The starting design was a 113-residue nanobody, modelled against a PilZ domain protein from Pseudovibrio. All the complexes described here were predicted by computer, and the effects on binding were inferred from those models rather than measured.

The target sequence was: MIPRPKLLEIENRDFKRHACHWPVVLLTDNFNRSCVIEDISNGGCRLLINTGKLVSGDTVKIQVPTRKLSFSGKVVWLHCEEAGIKFTSKPAKL

The nanobody began as: QVQLQESGGGLVQPGGSLRLSCAASGTVDEFNSMGWYRQAPGKERELVASINSYIPPDYAESVEGRFTISRDNVKNTLYLQMNSLKPEDTAMYYCRDRDSGSWGQGTQVTVSS

Computed backbone of the complex, before any changes:
């Protein structure tokens, strides 16, 4: 078995997850939806959200009013009332 | 478009301390995710510490409690405070802007008696 490339292992270690409970608003081209970030890493987050009308691959923004931040990302998975988001850029000021 | 310049490396005895600096310029601000990496001869480059604007810093297990990453967003400068240095900390230390993928040139840290 050939080991994974060293650089890929370094990048994988950069994505530790931190539990949190941040009230946020998910925005799409078609609708806005209040939800909660339940954990977050440098590369993404997990939402507690009504997943109706969301589809894997959707481009979204996540506004975090209490922190004055906005994230841009894509939906990478959906399961029951949870969604996984991969961030596509660094955050911006809200 | 991001340029990084490390400094502060040197020769130090075991138990000593060093503070590394990384001056960042170009399209970089407080929201960039930044990190310190190191590479010892014959070994893989490894993440030492990382910082961003919205979660607590992450540290490699081997340095936790001894190293502290921080940054000055006014100066766009990243720091690594290294305390209780050990010979196994000997390596070339690199600064990285993780959003652009840019690396600095590195600064050597040598810990020996």
């Amino acid at each position: 078995m050939i080991p994974r490339p060293k650089l890929l292992e370094i990048e994988n270690r950069d994505f530790k997850r931190h539990a949190c409970h941040w009230p946020v608003v998910l925005l799409t081209d078609n609708f806005n939806r209040s939800c909660v970030i339940e954990d977050i890493s440098n590369g993404g987050c997990r939402l507690l959200i009504n997943t109706g009308k969301l589809v894997s691959g959707d481009t979204v923004k996540i506004q975090v009013p209490t922190r004055k931040l906005s994230f841009s990302g894509k939906v990478v998975w959906l399961h029951c009332e949870e969604a996984g988001i991969k961030f596509t850029s660094k955050p911006a000021k809200l | 478009q991001v340029q990084l310049q490390e400094s502060g490396g040197g020769l130090v005895q075991p138990g000593g301390s060093l503070r590394l600096s990384c001056a960042a310029s170009g399209t970089v601000d407080e929201f960039n995710s930044m990190g310190w990496y190191r590479q010892a001869p014959g070994k893989e480059r490894e993440l030492v510490a990382s910082i961003n604007s919205y979660i607590p810093p992450d540290y490699a297990e081997s340095v936790e409690g001894r190293f502290t990453i921080s940054r000055d967003n006014v100066k766009n400068t990243l720091y690594l405070q290294m305390n209780s240095l050990k010979p196994e900390d000997t390596a070339m230390y690199y600064c990285r802007d993780r959003d652009s993928g840019s690396w600095g040139q590195g600064t050597q840290v040598t810990v020996s008696s």

Residues are numbered sequentially along each chain, not by an antibody scheme. The nanobody's CDR2 loop set Tyr54 among the target's Ile40, Phe71, Phe87 and Pro91, while its Ile55, Pro56, Asp58 and Tyr59 ran past the target's His18 and Lys16. In CDR1, Phe31 lay against the target's Leu69, Pro91 and Lys93, and Asp29 and Asn32 engaged the target's Lys90. The binder's Ser33 and Asn52 hydrogen-bonded to the target's Asn42, and in CDR3, Arg96 and Arg98 formed salt bridges with the target's Glu11 and Asp14. This design served as the first running best.

For binding to the target, changing tyrosine 54 to phenylalanine and isoleucine 55 to glycine was predicted to be harmful. Tyr54 had combined nonpolar packing with hydrogen bonds to the backbone of the target's Ser41 and Asn42, and Ile55 had rested on the target's His18 and Ser41. The mutant could not be placed reliably on the target. Phenylalanine lacks the hydroxyl, while glycine removes a whole side chain and loosens the backbone, so either mutation could have been responsible. Both were dropped.

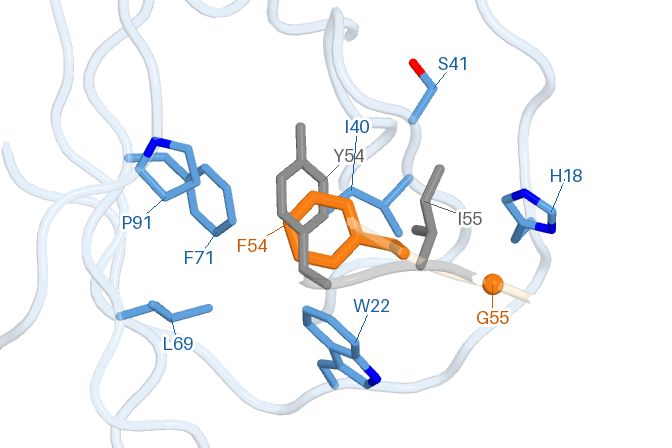
Tyrosine 54 to phenylalanine and isoleucine 55 to glycine near the target's His18, Ile40, Ser41 and Phe71, with old side chains in gray, new ones in orange and target residues in blue. Dashes in these pictures mark polar contacts in a single prediction; some don't hold up in repeat predictions, and the text doesn't count them.

Against the target, threonine 27 to glycine with phenylalanine 31 to tyrosine made for a better predicted binder. Thr27 had made no lasting contact, whereas Gly27 hydrogen-bonded through its backbone to the target's Lys90, perhaps because glycine let CDR1 bend more freely. Tyr31 kept an aromatic ring against the target's Leu69 and Pro91, and the binder's Tyr54 now reached Leu69 too. The credit could not be divided between the mutations, and both entered the running best.

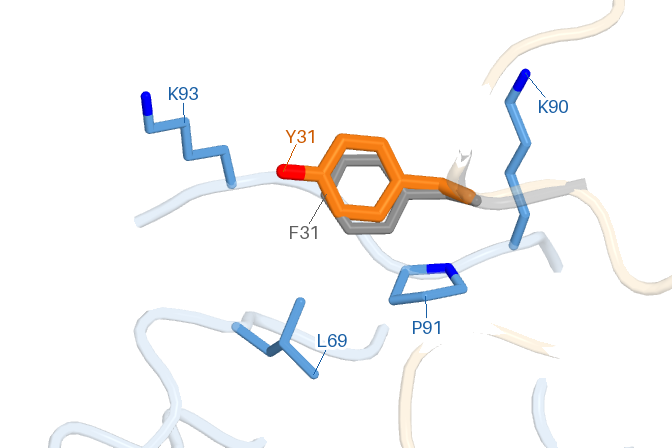
Phenylalanine 31 to tyrosine, with the target's Leu69, Lys90, Pro91 and Lys93.

Once serine 53 to aspartate and tyrosine 54 to glycine were in the sequence, predicted affinity was far lower. Ser53 had only grazed the target's Pro91, but Tyr54 had filled a pocket lined by the target's Trp22, Ile40, Leu69, Phe71, Phe87 and Pro91. No dependable binding mode emerged. Glycine would leave that pocket empty and aspartate would put a charge at its rim, and the pair was discarded.

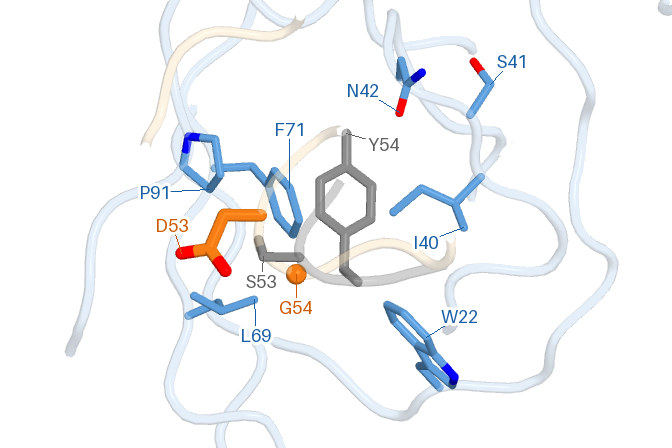
Tyrosine 54 to glycine and serine 53 to aspartate, with the target's Trp22, Ile40, Leu69, Phe71 and Pro91.

Consider tyrosine 54 to methionine. Relative to the running best, the computed affinity of this mutant was sharply lowered. Its position on the target was uncertain, and this time a single mutation was responsible. Methionine is hydrophobic, but it is flexible and offers neither a flat ring nor a hydroxyl. Greasiness alone apparently did not satisfy the pocket, and Tyr54 stayed.

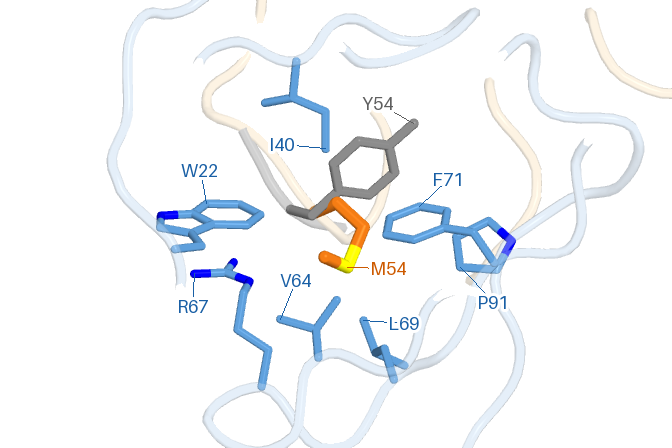
Tyrosine 54 to methionine, with the target's Trp22, Ile40, Val64, Leu69 and Phe71.

For modelled binding, asparagine 32 to tryptophan was very harmful. Asn32 had hydrogen-bonded to the target's Lys90, and the mutant had no trustworthy placement. A bulky indole cannot accept that bond as a small amide does, and it may also have crowded the CDR1 residues gathered around the lysine. Asn32 was kept.

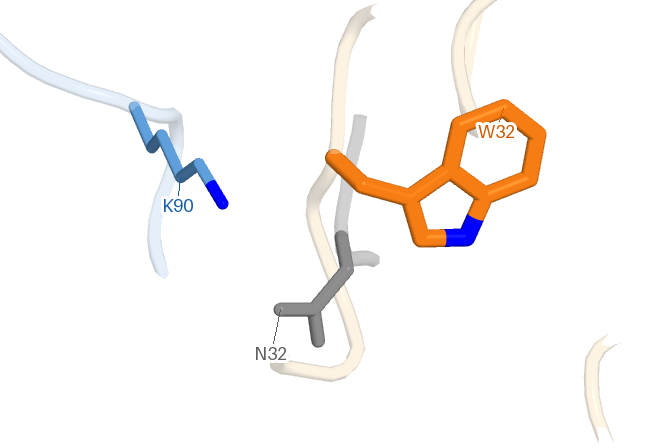
Asparagine 32 to tryptophan beside the target's Lys90.

Aspartate 29 to threonine with isoleucine 55 to arginine made for a much worse predicted binder. Asp29 had formed a salt bridge with the target's Lys90, and Ile55 had lain against the target's His18 and Ser41. The models gave no convincing arrangement for the mutant. Threonine cannot supply the negative charge, and arginine would bring a long, positive side chain near the target's Lys16 and Arg17. Either might have sufficed, and neither was retained.

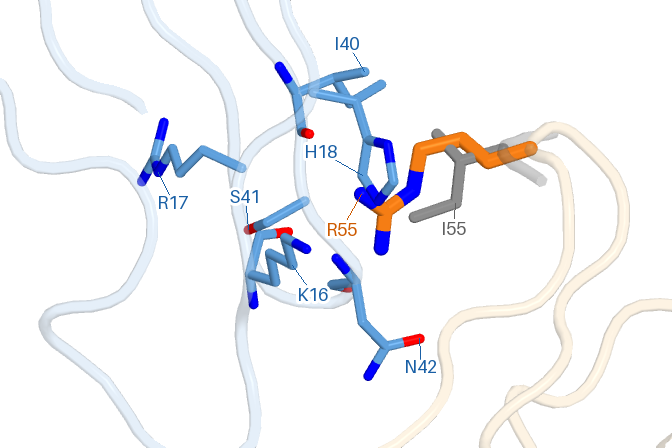
Isoleucine 55 to arginine, with the mutant laid onto the earlier design's pose near the target's Lys16, Arg17, His18 and Ser41.

With serine 33 to threonine and aspartate 99 to serine in place, expected affinity was lower. Ser33 had hydrogen-bonded to the target's Asn42, whereas Thr33 merely pressed against it. Asp99 had leaned on the target's Lys90, which Ser99 hardly reached. The binder's Ile55 gained contact with the target's Ile40, but its Tyr54 lost the bond to the Ser41 backbone. Weaker polar pairing was a plausible cause, and the running best stood.

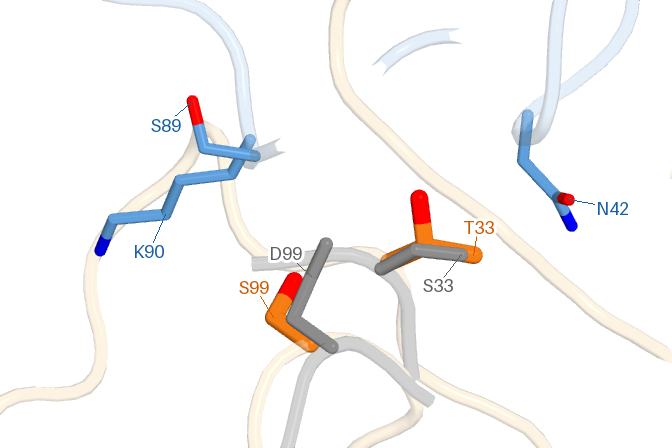
Serine 33 to threonine and aspartate 99 to serine, with the target's Asn42, Ser89 and Lys90.

Consider asparagine 52 to histidine together with arginine 98 to aspartate. Predicted affinity was lowered relative to the running best. In that design's model, Asn52 only brushed the target's Asn42, and Arg98 only brushed Asp14, Phe15 and Asn42. His52 and the binder's Ile55 now packed against Asn42, but its Tyr54 lost both the bond to that residue's backbone and contact with the target's Leu69. The larger histidine may have nudged CDR2, or Asp98, itself scarcely touching Asn42, may have been repelled by the target's Asp14. Both were left behind.

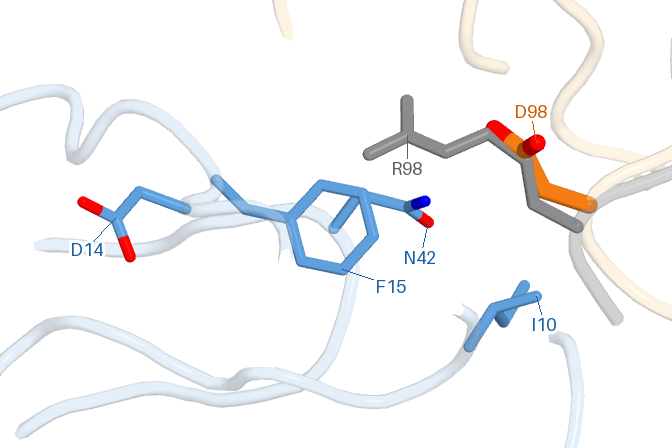
Arginine 98 to aspartate, with the target's Ile10, Asp14, Phe15 and Asn42.

For binding to the target, isoleucine 55 to threonine was computed to be beneficial. Ile55 had touched the target's His18 and Ser41, while Thr55 touched His18 and Ile40. Farther away, the binder's Tyr37 and Arg96 gained packing against the target's Ile10 and Glu11, respectively. Threonine keeps isoleucine's branched shape but is smaller and more polar, which may have suited this partly polar surface. The mutant became the running best.

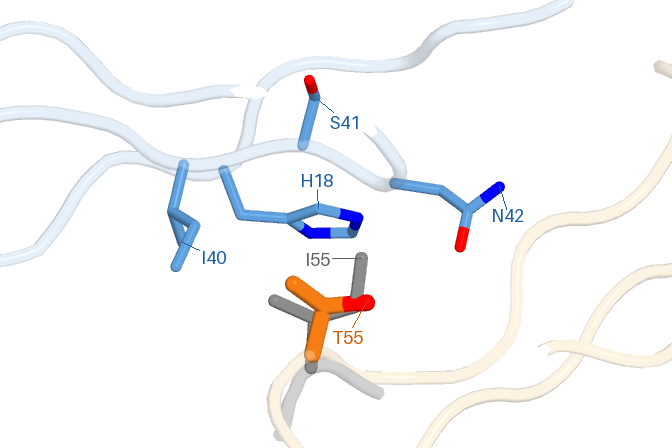
Isoleucine 55 to threonine, with the target's His18, Ile40, Ser41 and Asn42.

Against the target, aspartate 29 to tyrosine made for a far poorer binder in the predictions. The salt bridge to the target's Lys90 vanished, and Tyr29 found no steady partner. The binder's Tyr37, Arg96 and Arg98 also lost contacts with the target's Ile10 and Glu11, suggesting that the charge pair had helped to position the whole nanobody. Asp29 remained.

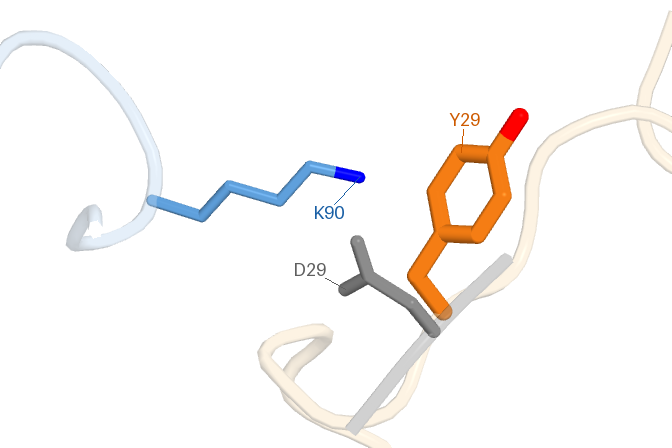
Aspartate 29 to tyrosine beside the target's Lys90.

Once tyrosine 54 to phenylalanine and arginine 98 to asparagine were in the sequence, modelled affinity was higher. By now Tyr54 showed packing without hydrogen bonds, and Phe54 met the same target residues: Ile40, Asn42, Phe71, Phe87 and Pro91. Arg98 had been paired with the target's Glu11, whereas Asn98 just skimmed Phe15. The binder's Tyr37 let go of the target's Ile10 and Glu11, but its Asn32, Ser50 and Thr55 gained packing on the target's Lys90, Phe15 and Ser41, respectively.

Both mutations joined the running best, and neither could be credited alone. The hydroxyl at position 54 was evidently dispensable here. That cast suspicion on Gly55 in the first mutant, although the surrounding sequence had changed since then.

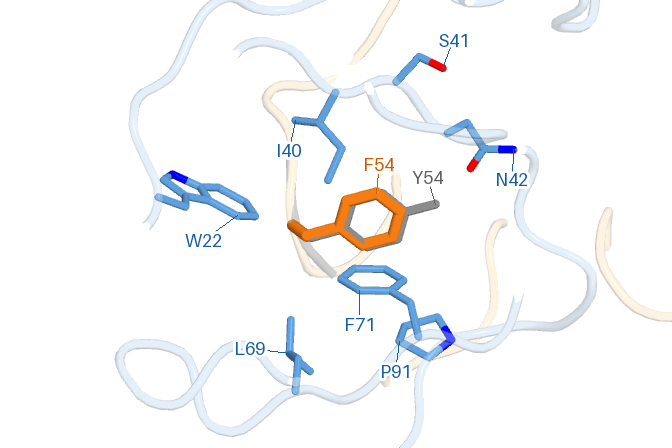
Tyrosine 54 to phenylalanine, with the target's Trp22, Ile40, Asn42, Leu69, Phe71 and Pro91.

Consider aspartate 58 to glutamate. Relative to the running best, predicted affinity was greatly lowered. Glu58 preserved the aspartate's hydrogen bonds to the target's His18 and Lys16 backbone, and even added packing on Phe15. However, the binder's Tyr59 lost its backbone bond to Lys16, its Glu64 lost a salt bridge to the same lysine, and its Thr55 left the target's Ile40. One extra methylene seemed to have pushed the neighbors out of place, so Asp58 was retained.

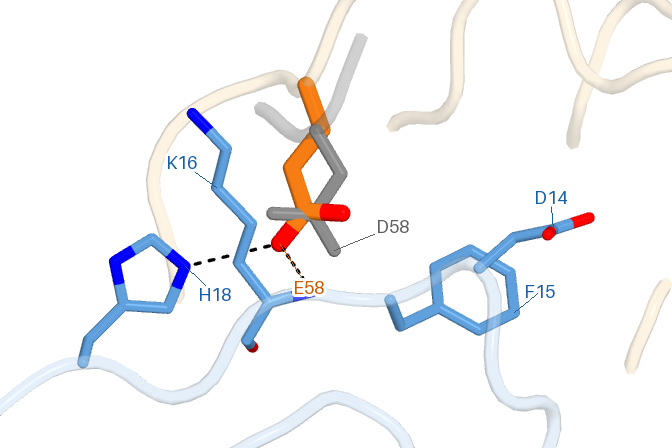
Aspartate 58 to glutamate, with the target's Asp14, Phe15, Lys16 and His18.

For predicted binding, tyrosine 31 to arginine was severely harmful. Tyr31 had covered the target's Leu69, Pro91 and Lys93, and the mutant could not be positioned with any certainty. Arginine would remove the ring from a largely nonpolar patch and bring positive charge near the target's Lys90 and Lys93. The mutation was set aside.

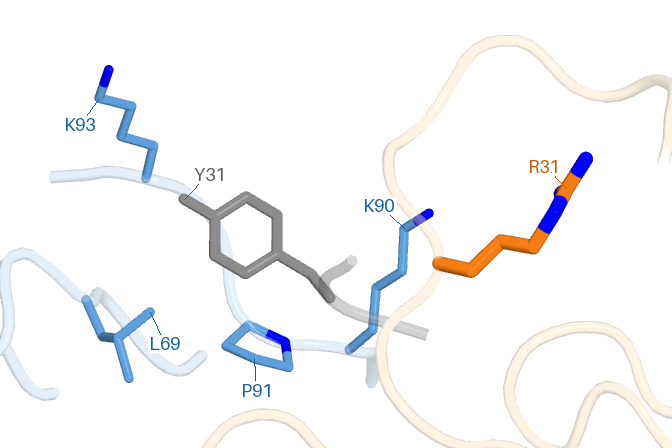
Tyrosine 31 to arginine, with the mutant laid onto the earlier design's pose near the target's Leu69, Lys90, Pro91 and Lys93.

Aspartate 29 to serine with asparagine 98 to glutamate made for a much worse modelled binder. No reliable complex emerged. Serine removed the charge that had paired with the target's Lys90, while glutamate replaced a residue that hardly touched the target's Phe15 and added an acid near its Asp14. This mutant could not separate the two effects, and it was dropped.

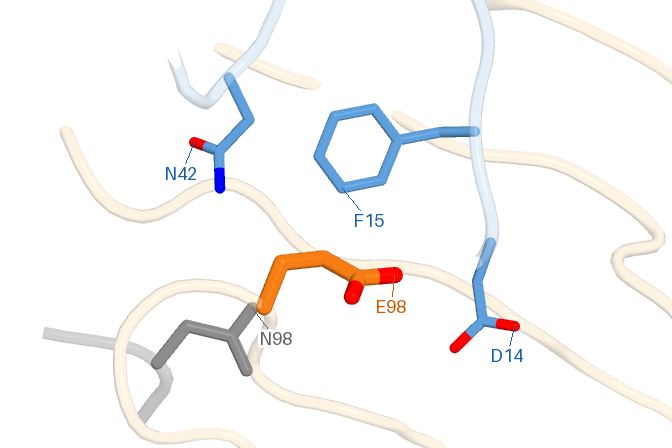
Asparagine 98 to glutamate, with the target's Asp14, Phe15 and Asn42.

With only aspartate 29 to serine in the sequence, computed affinity was far lower. Ser29 made just a glancing contact with the target's Lys90 in place of the salt bridge, and the binder's Asn32 lost its packing on that lysine. This mutation was therefore enough to account for the preceding loss. Since small serine and large tyrosine both fared badly, the missing charge was the likeliest cause, and Asp29 stayed.

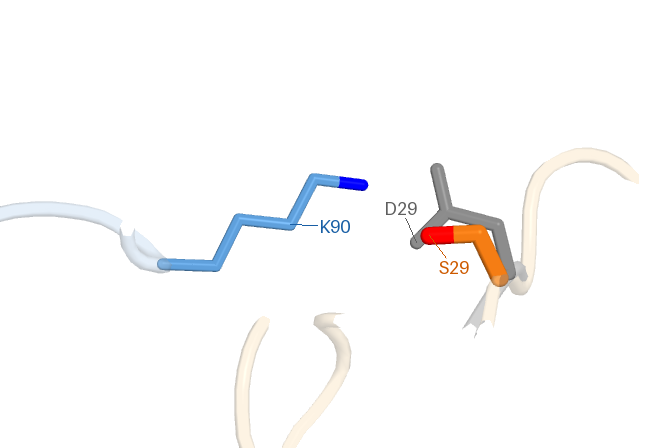
Aspartate 29 to serine beside the target's Lys90, with the old binder laid onto the new pose.

Consider tyrosine 59 to phenylalanine. The predicted affinity of this mutant was neither clearly raised nor clearly lowered. Both residues hydrogen-bonded to the target's Lys16 through their own backbone, so the side-chain hydroxyl probably had little to contribute. The running best kept Tyr59.

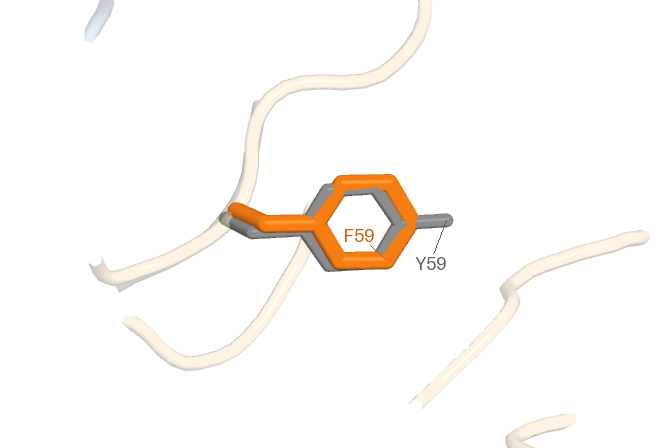
Tyrosine 59 to phenylalanine, with no target residue close enough to be drawn.

The best design overall carried threonine 27 to glycine, phenylalanine 31 to tyrosine, tyrosine 54 to phenylalanine, isoleucine 55 to threonine and arginine 98 to asparagine. Its interface was modelled with confidence, and it was predicted to bind far better than the starting design.

Its sequence was: QVQLQESGGGLVQPGGSLRLSCAASGGVDEYNSMGWYRQAPGKERELVASINSFTPPDYAESVEGRFTISRDNVKNTLYLQMNSLKPEDTAMYYCRDNDSGSWGQGTQVTVSS

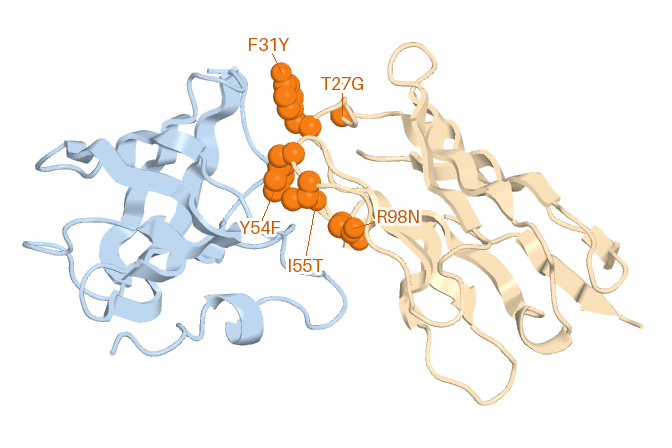
The whole final complex, with the target in pale blue, the binder in pale orange and the side chains that differ from the start as orange spheres.

For this target, the predictions favored an aromatic ring at binder position 54, in the pocket formed by the target's Ile40, Phe71, Phe87 and Pro91, and another at position 31, over the target's Leu69 and Pro91. Around the target's Lys90, they favored the charge of Asp29 and the small amide of Asn32, supported by the Gly27 backbone and Asp99. Beside the target's His18 and Lys16, they preferred compact Thr55 and short, acidic Asp58, while position 59 worked through its backbone. On the weaker evidence of paired mutations, small polar Ser33 and Asn52 suited the target's Asn42, and neutral asparagine was acceptable at position 98. The changes to avoid, by these predictions, were removing the charge at 29, losing the ring at 31 or 54, adding bulk at 32, and lengthening the acid at 58.